# Mutating an antibody Fv against a Candidatus Saccharibacteria transcriptional repressor

Target, a transcriptional repressor from Candidatus Saccharibacteria bacterium: MELEIKNLLKQQGFSATKTRMAVLGAILKMQPASMQQLISALPDVDRATVYRTVDLFVELNIAKKVHTGFKYRVELSDSFQEHHHHLTCLRCGTVLDVHTPEIEYAIDQTASSNGFRPVRHDLEIIGYCAQCS

Starting Fv, with the heavy chain (HC) and light chain (LC) each numbered sequentially: VH: DVQLQESGPSLVKPSQTLSLTCSVTGDSITSNNWSWIRKFPGNRLEYMGYVYDDGDTDYNPSLKSRISITRDTSKNQYYLDLNSVTTEDTATYYCANGQYRYWGQGTLVTVSA VL: DIVLTQSPATLSVTPGNSVSLSCRASQSIEDLFHWYQQKSHESPRLLIKYANRRLSGIPSRFSGSGSGTDFTLSINSVETEDFGMYFCQQEYDLHDTFGGGTKLEIK

Predicted starting complex, target first:
């Protein structure tokens, strides 16, 4: 997870600085987190820097703001949540958990291009495993 | 795209409160962070304060006892109040977004008896 | 407190020549560093974010470099429209966030 996000930062031309990685770590640990919770967990990072780093992560689709009125909580974008993409075998019932960053990107692009703000998704591929095929 | 415009008095007497308005168009003020910056005679820029997209504020420590920044989300405006001004507060006042990408044109405020 | 020291205070240049403007931070600020231009009677204009990321619409003759404590704005082949003030800014700490400026003027 952290390595994947470091690579995204580098792909977008940003260094994975100590400050950026500290903010990421606080989000990973505390999500869904208020800004006050993040700031309190990061005493060595200036408050404005925490806000600006969260805004950068939102711009890069690393994080999202989940609003309740004008207040919000911060969590990782769905593409960086370890969320349940399953391969299910119809014959033996085996379920495999998979990590599919390419599919996460495609889902986010599809939602965005249709004017949707995704809240959650599941992916299930149903078929036959290698032993049952 | 995003535009900011300062408004308020150009002359304020010492010991009074300087009050300015920033009107924002092209974006909602709850979708960004917003700031006040001033430029003194002699070209020195000074960050004054910040209102964040969640409504919380932060102020330059040198101004913290005298400054207040508020917003009215229904008017899409945010405000600067600087109490107990002196002639040393004479400056051009700018509103800007939190990344300092978008700036107002600036308004000169003179503090004079 | 973080102090940004810009040098030189004034830089005289003949149009067509190249120049470099320096900004030094009193402590490491990583790449949380930006460059602005302000021409007479105009508002500041953001040129470079995060030390080296030129904004859309900024001419390619402007470039930024550096990290940590030493930062440079380079202008290749200065044009007459480039004269004015240049400010550096840090976002590592809110106090004293801007440098004192460098005036770029015609030689």
């Amino acid at each position: 997870m952290e390595l994947e996000i470091k690579n995204l930062l580098k792909q977008q031309g940003f260094s994975a600085t100590k400050t950026r990685m500290a903010v990421l770590g606080a989000i990973l640990k505390m999500q869904p987190a208020s800004m006050q919770q993040l700031i309190s967990a990061l005493p060595d990072v200036d408050r404005a820097t925490v806000y600006r780093t969260v805004d950068l992560f939102v711009e890069l689709n690393i994080a999202k703001k989940v609003h309740t009125g004008f207040k919000y909580r911060v969590e990782l974008s769905d593409s960086f949540q370890e969320h349940h993409h399953h391969l299910t075998c119809l014959r033996c019932g085996t379920v495999l958990d998979v990590h599919t960053p390419e599919i996460e990107y495609a889902i986010d692009q599809t939602a965005s291009s249709n004017g949707f703000r995704p809240v959650r998704h599941d992916l299930e591929i149903i078929g036959y495993c290698a032993q049952c095929s | 795209d995003v535009q900011l415009q300062e408004s308020g008095p150009s002359l304020v007497k010492p010991s009074q409160t300087l009050s300015l308005t920033c009107s924002v168009t092209g974006d909602s003020i709850t979708s960004n962070n917003w700031s006040w910056i001033r430029k003194f005679p002699g070209n020195r820029l000074e960050y004054m304060g910040y209102v964040y997209d969640d409504g919380d504020t932060d102020y330059n420590p040198s101004l913290k006892s005298r400054i207040s920044i508020t917003r009215d989300t229904s008017k899409n405006q945010y405000y600067l109040d600087l109490n107990s001004v002196t002639t040393e507060d004479t400056a051009t006042y700018y509103c800007a977004n939190g990344q300092y990408r978008y700036w107002g044109q600036g308004t000169l405020v003179t503090v004079s008896a | 407190d973080i102090v940004l020291t810009q040098s030189p205070a004034t830089l005289s240049v003949t149009p067509g020549n190249s120049v470099s403007l320096s900004c030094r931070a009193s402590q490491s600020i990583e790449d949380l560093f930006h460059w602005y231009q302000q021409k007479s009677h105009e508002s500041p204009r953001l040129l470079i974010k995060y030390a080296n990321r030129r904004l859309s619409g900024i001419p390619s003759r402007f470039s930024g470099s550096g990290s940590g404590t030493d930062f440079t704005l380079s202008i290749n082949s200065v044009e007459t429209e480039d004269f004015g003030m240049y400010f550096c800014q840090q976002e590592y700490d809110l106090h004293d966030t801007f440098g004192g400026g460098t005036k770029l003027e015609i030689k």

All structures and changes in binding described here are predicted by computation, and none is measured.

## HC Asp56→Trp

What happens when tryptophan replaces this aspartate in CDR-H2 of the starting design?

Prediction: The mutant outperforms the starting design in silico. HC Asp56 packs against target Arg47 and forms a salt bridge with it, while tryptophan keeps only the packing. A broad aromatic ring can lie along an arginine side chain, which here seems to be worth more than the charge pair. This mutant becomes the parent, the design on which further mutations are made and judged.

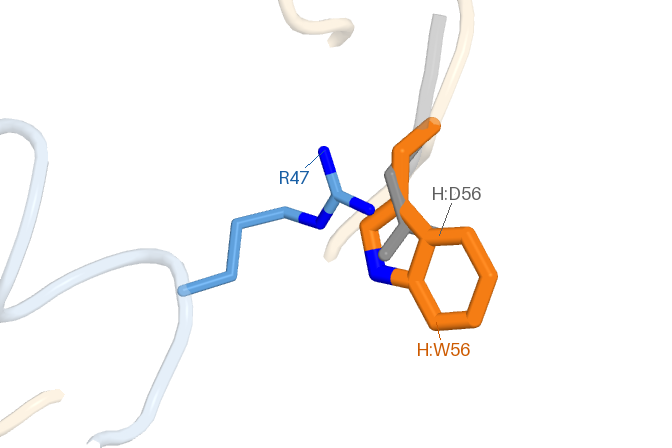
HC Asp56→Trp beside target Arg47, with the old binder laid onto the new pose, the old side chain gray, the new one orange and target residues blue. Each close-up shows one of several predicted models, with close polar atoms joined by dashes; a bond that most other predictions lack is treated as absent in the text.

## HC Tyr52→Asp

How does the design respond to a small acid in place of this CDR-H2 tyrosine?

Prediction: Computed binding drops sharply. HC Tyr52 rests against Arg47, Ala48 and Tyr51 on a target helix, whereas the mutant has no reliable docked position. Aspartate could in principle pair with the arginine, but it probably cannot replace the surface that the ring covers. The parent keeps its tyrosine.

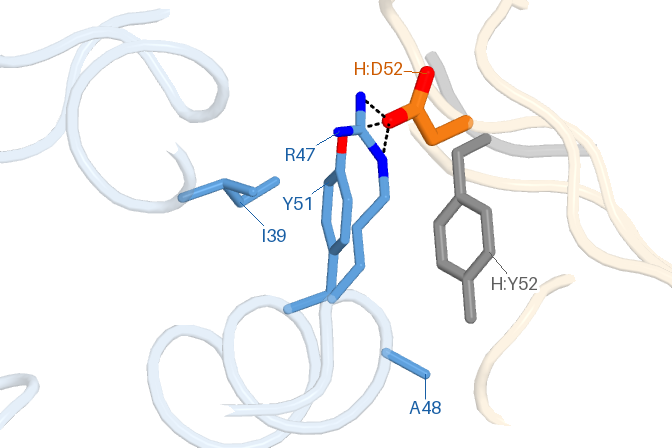
HC Tyr52→Asp with target Ile39, Arg47, Ala48 and Tyr51.

## LC Tyr50→Phe

What is the effect of removing the hydroxyl from this CDR-L2 tyrosine?

Prediction: The mutant underperforms badly in silico. In the parent, LC Tyr50 lies against target Phe14, Leu56 and Glu59, but with phenylalanine the complex cannot be modelled with confidence. The contacts do not explain so large a loss, since the ring survives and the hydroxyl has no evident hydrogen bond to the target. The mutation is dropped.

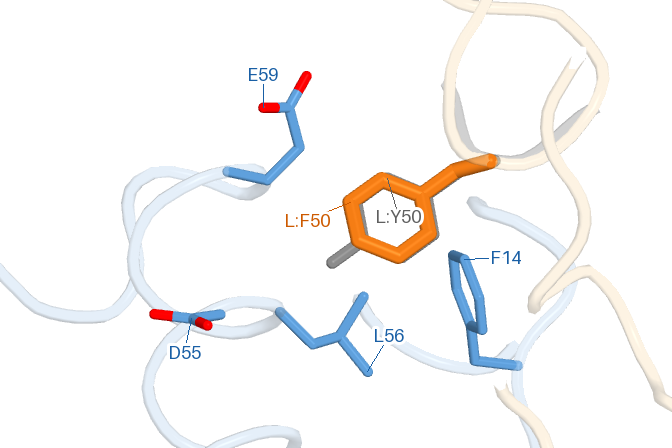
LC Tyr50→Phe, laid onto the parent's pose, with target Phe14, Asp55, Leu56 and Glu59.

## LC Tyr50→Trp

How does a larger aromatic ring fare at the same position?

Prediction: Computed binding again falls steeply, and no trustworthy pose emerges. Tryptophan may fit less well than tyrosine against target Phe14, Leu56 and Glu59, though this cannot be checked without a pose. Being aromatic is apparently not enough at this site, and tyrosine stays.

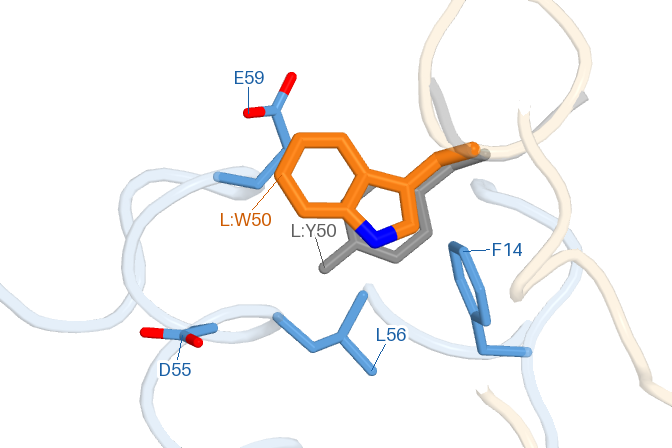
LC Tyr50→Trp, laid onto the parent's pose, with target Phe14, Asp55, Leu56 and Glu59.

## LC Glu91→Asp

What follows from shortening this CDR-L3 acid by one methylene group?

Prediction: In silico, the mutant greatly underperforms the parent. LC Glu91 packs against target Arg52 and hydrogen-bonds to it through the binder's backbone. With aspartate, the placement of the Fv becomes uncertain. Because the charge is unchanged, side-chain length or the local loop shape is the likelier cause. The parent is retained.

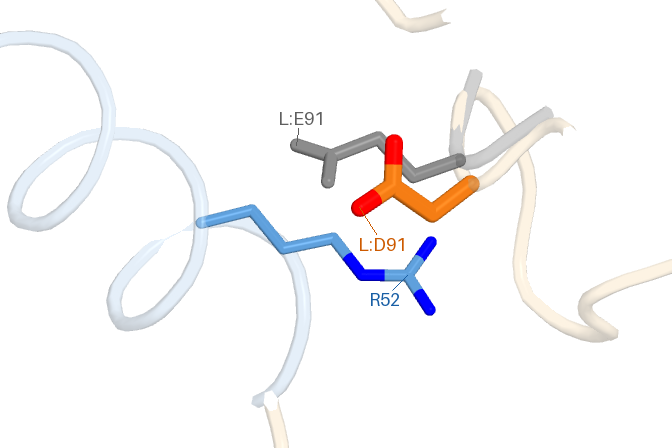
LC Glu91→Asp, laid onto the parent's pose, with target Arg52.

## LC Asp31→Pro / LC Tyr50→Met

What do a proline in CDR-L1 and a methionine in CDR-L2 do together?

Prediction: Computed binding goes down by a wide margin. Both original residues touch target Phe14, with LC Tyr50 also reaching target Leu56 and Glu59, and the double mutant yields no dependable complex. Proline constrains the backbone and methionine removes a flat ring, so either could be responsible. Neither is kept.

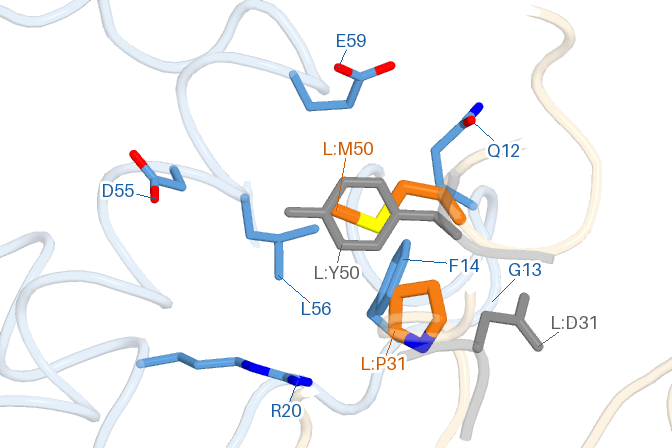
LC Asp31→Pro / LC Tyr50→Met, laid onto the parent's pose, with target Gln12, Gly13, Phe14, Arg20, Asp55, Leu56 and Glu59.

## HC Gly98→Trp

What happens when the smallest residue gives way to the largest in CDR-H3?

Prediction: Computed binding rises substantially. HC Gly98 has no stable contact with the target in the parent. Tryptophan packs against target Ala48, Tyr51 and Arg52 and forms a hydrogen bond to target Asp55. It appears to fill unused space along this helix, offering both a broad face and a polar NH.

Elsewhere, HC Ser31 gains a hydrogen bond to the backbone of target Phe70, and LC Lys49 gains a salt bridge with target Glu59. The new parent carries both HC Trp56 and HC Trp98.

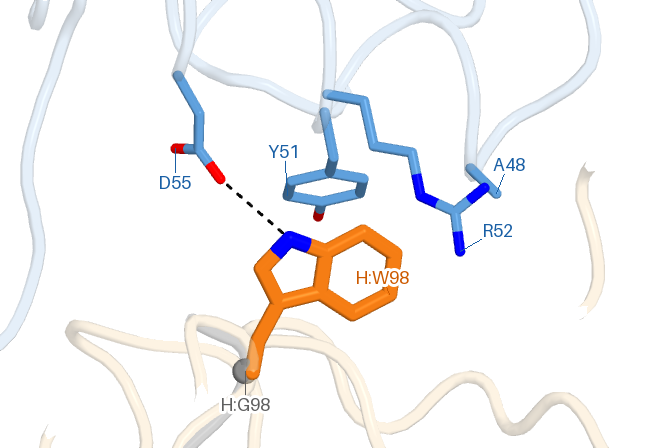
HC Gly98→Trp with target Ala48, Tyr51, Arg52 and Asp55.

## HC Tyr52→Phe / LC Tyr50→Phe

How does this parent respond when a tyrosine in each chain loses its hydroxyl?

Prediction: The mutant underperforms severely in silico and cannot be docked with confidence. In the parent, HC Tyr52 covers target Arg47, Ala48 and Tyr51, while LC Tyr50 meets target Phe14, Leu56 and Glu59. The LC mutation alone caused a large computed loss earlier, so this result says little about phenylalanine at HC position 52. Both tyrosines remain.

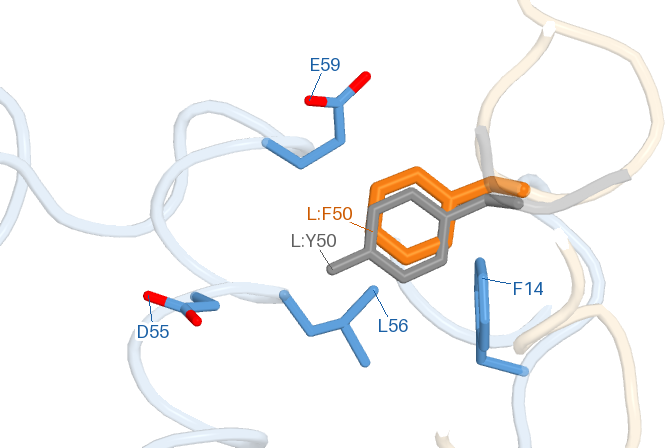
LC Tyr50→Phe, laid onto the parent's pose, with target Phe14, Asp55, Leu56 and Glu59.

## HC Asp53→Ile

What does a branched hydrophobic residue do in place of this CDR-H2 aspartate?

Prediction: There is a large fall in computed binding. HC Asp53 packs against target Tyr51 and hydrogen-bonds to both it and target Tyr72, whereas the isoleucine mutant finds no convincing pose. These aromatic neighbors probably need a partner for their hydroxyls, which isoleucine cannot supply. Aspartate stays.

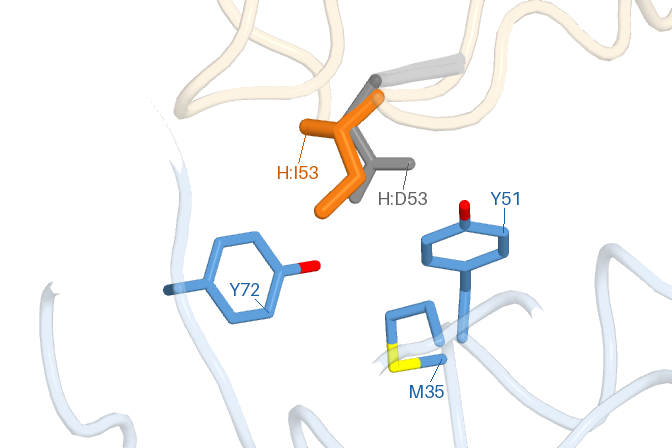
HC Asp53→Ile, laid onto the parent's pose, with target Met35, Tyr51 and Tyr72.

## LC Asp31→Arg / LC Glu91→Arg

What is the result of reversing a charge in both CDR-L1 and CDR-L3?

Prediction: The double mutant outperforms the parent in silico. Where LC Asp31 touches only target Phe14, arginine extends along target Gln12, Gly13 and Phe14 and hydrogen-bonds to the Gln12 backbone. LC Arg91 preserves the hydrogen bond from its own backbone to target Arg52, but loses the packing and brings like charges together. The hydrogen bonds from HC Ser31 to the target Phe70 backbone and from HC Gln99 to target Asp55 disappear, while LC Glu30 gains contact with target Phe14.

The contacts make position 31 the more plausible source of the gain, but this mutant cannot separate the mutations. Both pass into the new parent.

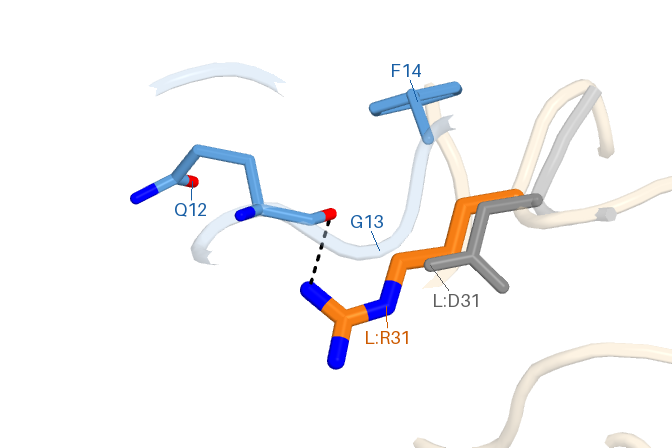
LC Asp31→Arg with target Gln12, Gly13 and Phe14.

## HC Ser28→Lys / LC Arg31→Asp

What happens if CDR-H1 gains a lysine while LC position 31 returns to aspartate?

Prediction: Computed binding goes down heavily. HC Lys28 packs against target Phe70, as the serine does, and the hydrogen bond to the Phe70 backbone shifts from HC Thr30 to HC Ser31. LC Asp31 retains target Phe14 but gives up Gln12 and Gly13, including the backbone hydrogen bond. This is consistent with arginine being valuable there, although the lysine may share the blame. Both mutations are discarded.

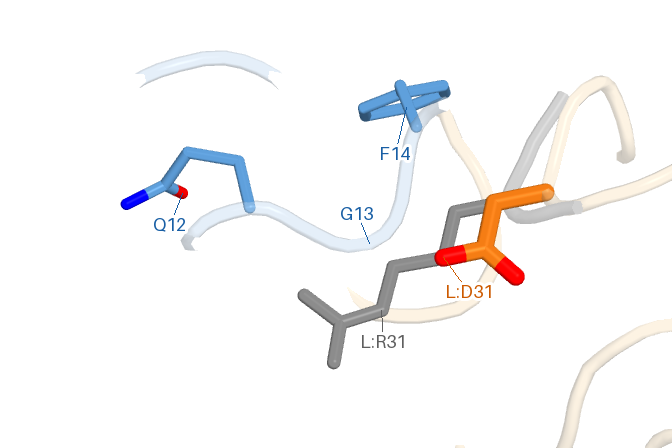
LC Arg31→Asp with target Gln12, Gly13 and Phe14.

## HC Asp54→Ser

How does a small neutral residue compare with this CDR-H2 aspartate?

Prediction: Serine underperforms markedly in silico. HC Asp54 packs against target Gln36 and forms a salt bridge with target Arg47, whereas serine only grazes target Gln36 and Tyr51. HC Tyr52 also loses contact with target Arg47, although HC Asp53 gains packing on target Tyr72. The aspartate may both anchor the loop at Gln36 and hold the arginine where HC Tyr52 can meet it. It stays in the parent.

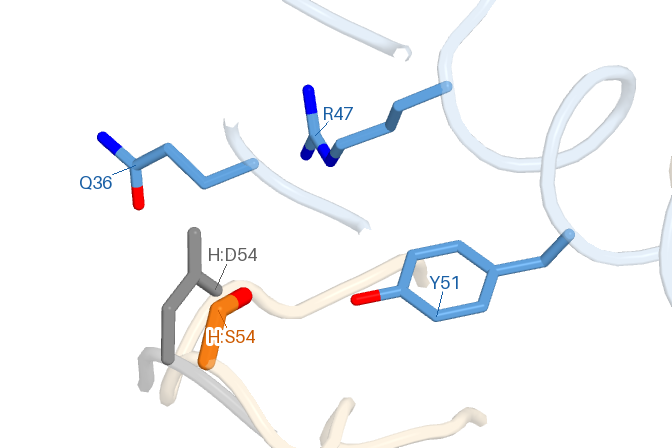
HC Asp54→Ser with target Gln36, Arg47 and Tyr51.

## LC Arg31→Tyr

What changes when an aromatic ring replaces this CDR-L1 arginine?

Prediction: Computed binding goes down. Tyrosine still lies against target Gly13 and Phe14, but it loses the packing and backbone hydrogen bond at target Gln12. As a lone mutation, it suggests that a long, positive side chain suits this spot better than a ring. Arginine is retained.

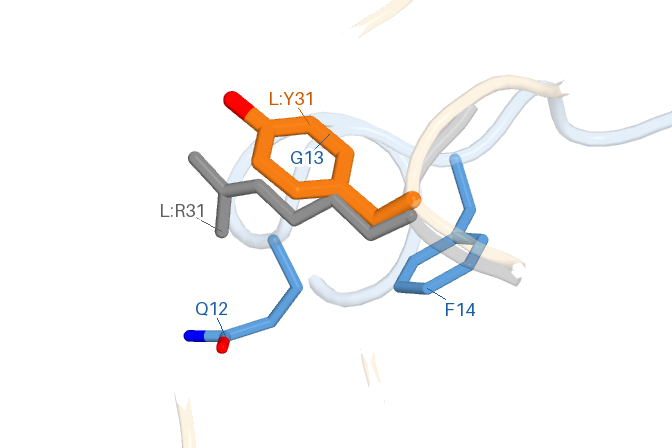
LC Arg31→Tyr with target Gln12, Gly13 and Phe14.

## LC Arg31→Lys / LC Leu94→Asp

How does lysine fare at that position, together with an added acid in CDR-L3?

Prediction: Computed binding is essentially unchanged. LC Lys31 touches only target Phe14, and LC Asp94 trades leucine's packing on target Asp46 for a close approach of like charges. HC Tyr52 also loses target Ala48, and HC Trp98 loses target Arg52.

These losses do not explain an even result. Positive charge at LC position 31 may matter more than the hydrogen bond to target Gln12, or the mutations may offset each other. The parent stands.

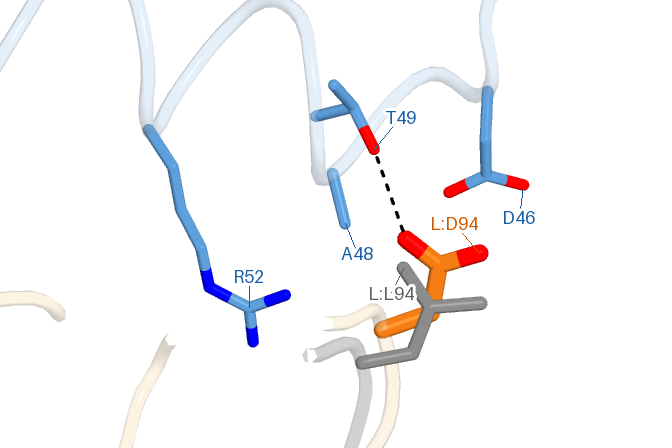
LC Leu94→Asp with target Asp46, Ala48, Thr49 and Arg52.

## LC Tyr50→Trp

What does this mutation do now that the parent also carries HC Trp98, LC Arg31 and LC Arg91?

Prediction: The mutant underperforms in silico, though less drastically than before. This time it has a pose, in which tryptophan keeps tyrosine's contacts with target Leu56 and Glu59 and adds target Phe14. HC Ser31 regains its hydrogen bond to the target Phe70 backbone, but HC Tyr52 loses target Ala48. The larger ring may shift the Fv unfavorably, so touching more of the target need not help. Tyrosine stays.

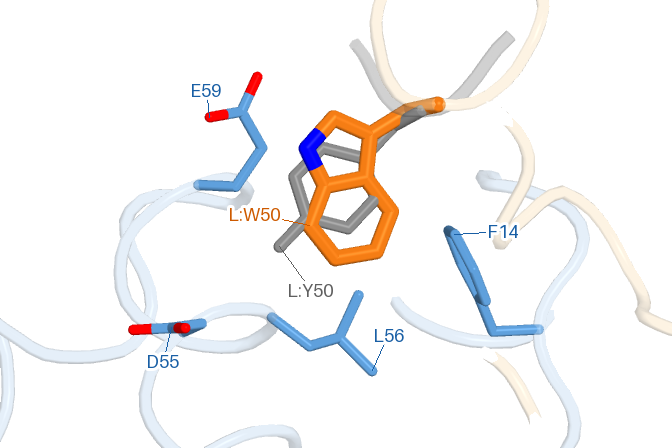
LC Tyr50→Trp with target Phe14, Asp55, Leu56 and Glu59.

## HC Ser31→Phe / HC Asp54→Lys

What comes of adding a ring to CDR-H1 while reversing a charge in CDR-H2?

Prediction: Computed binding declines. HC Ser31 only skims target Phe70 and Tyr72, whereas phenylalanine packs against target Phe70 and Lys71. HC Lys54 keeps the contact with target Gln36 but cannot form the salt bridge to target Arg47. HC Trp56 picks up target Ile39, but HC Tyr52 loses target Arg47, and the hydrogen bonds from HC Thr30 to the target Phe70 backbone and from HC Asp53 to target Tyr72 are gone.

The drop is smaller than with HC Asp54→Ser, perhaps because the Gln36 contact survives or the phenylalanine compensates. Neither mutation is carried forward.

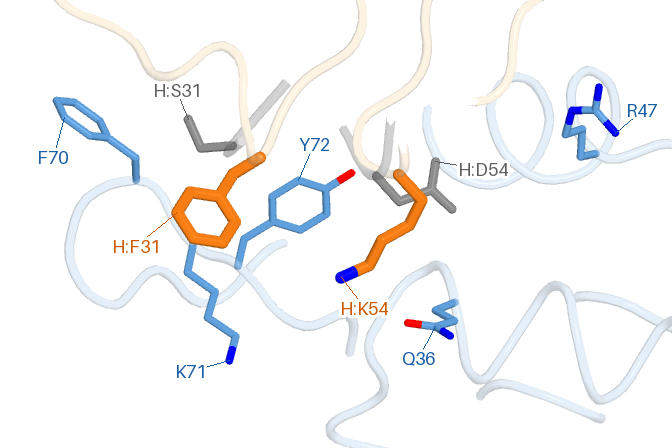
HC Ser31→Phe / HC Asp54→Lys with target Gln36, Arg47, Phe70, Lys71 and Tyr72.

## LC Lys49→His

What is the effect of histidine at this framework position next to CDR-L2?

Prediction: In silico, the mutant performs about level with the parent. Both residues pack against target Glu59, and histidine replaces lysine's salt bridge with a hydrogen bond. HC Tyr52 loses its contact with target Ala48. Either kind of polar partner seems adequate for the glutamate, and the parent keeps lysine.

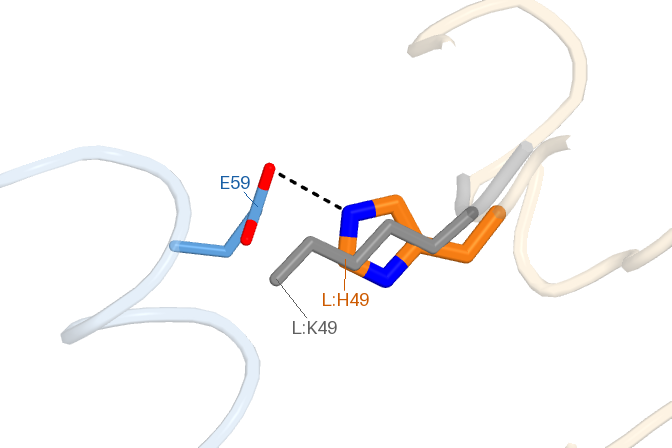
LC Lys49→His with target Glu59.

## The resulting design

The best design carries HC Asp56→Trp / HC Gly98→Trp / LC Asp31→Arg / LC Glu91→Arg. It far outperforms the starting Fv in silico, and its interface is predicted with confidence.

Final sequence: VH: DVQLQESGPSLVKPSQTLSLTCSVTGDSITSNNWSWIRKFPGNRLEYMGYVYDDGWTDYNPSLKSRISITRDTSKNQYYLDLNSVTTEDTATYYCANWQYRYWGQGTLVTVSA VL: DIVLTQSPATLSVTPGNSVSLSCRASQSIERLFHWYQQKSHESPRLLIKYANRRLSGIPSRFSGSGSGTDFTLSINSVETEDFGMYFCQQRYDLHDTFGGGTKLEIK

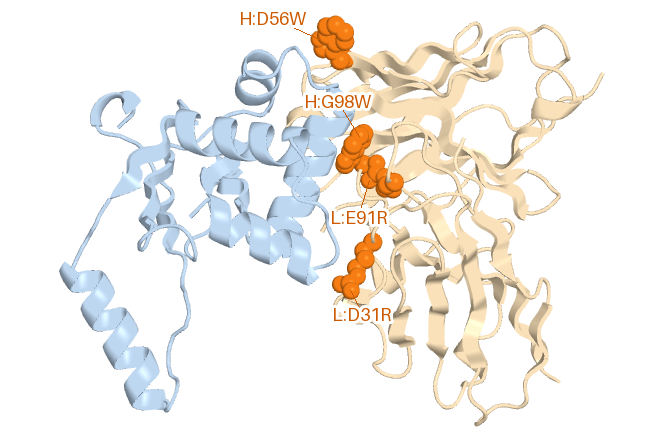
The whole final complex, with the target pale blue, the binder pale orange and the side chains that differ from the start as orange spheres.

## What this target wants from a binder

The predictions favor large aromatic side chains along the target helix bearing Arg47, Tyr51, Arg52 and Asp55, supplied by HC Tyr52, HC Trp56 and HC Trp98. Beside them, they favor acids: HC Asp53 to hydrogen-bond with target Tyr51 and Tyr72, and HC Asp54 to meet target Gln36 and Arg47.

On the light chain, they favor tyrosine at position 50, against target Leu56 and Glu59, and a long, positive residue at position 31, near target Gln12 to Phe14. LC position 49 accepts lysine or histidine opposite target Glu59. LC position 91 bonds to target Arg52 through its backbone and accommodates glutamate or, alongside LC Arg31, arginine.

The predictions argue against replacing LC Tyr50 even with another aromatic, placing aspartate at HC position 52 or LC position 91, and removing the acid from HC position 53 or 54.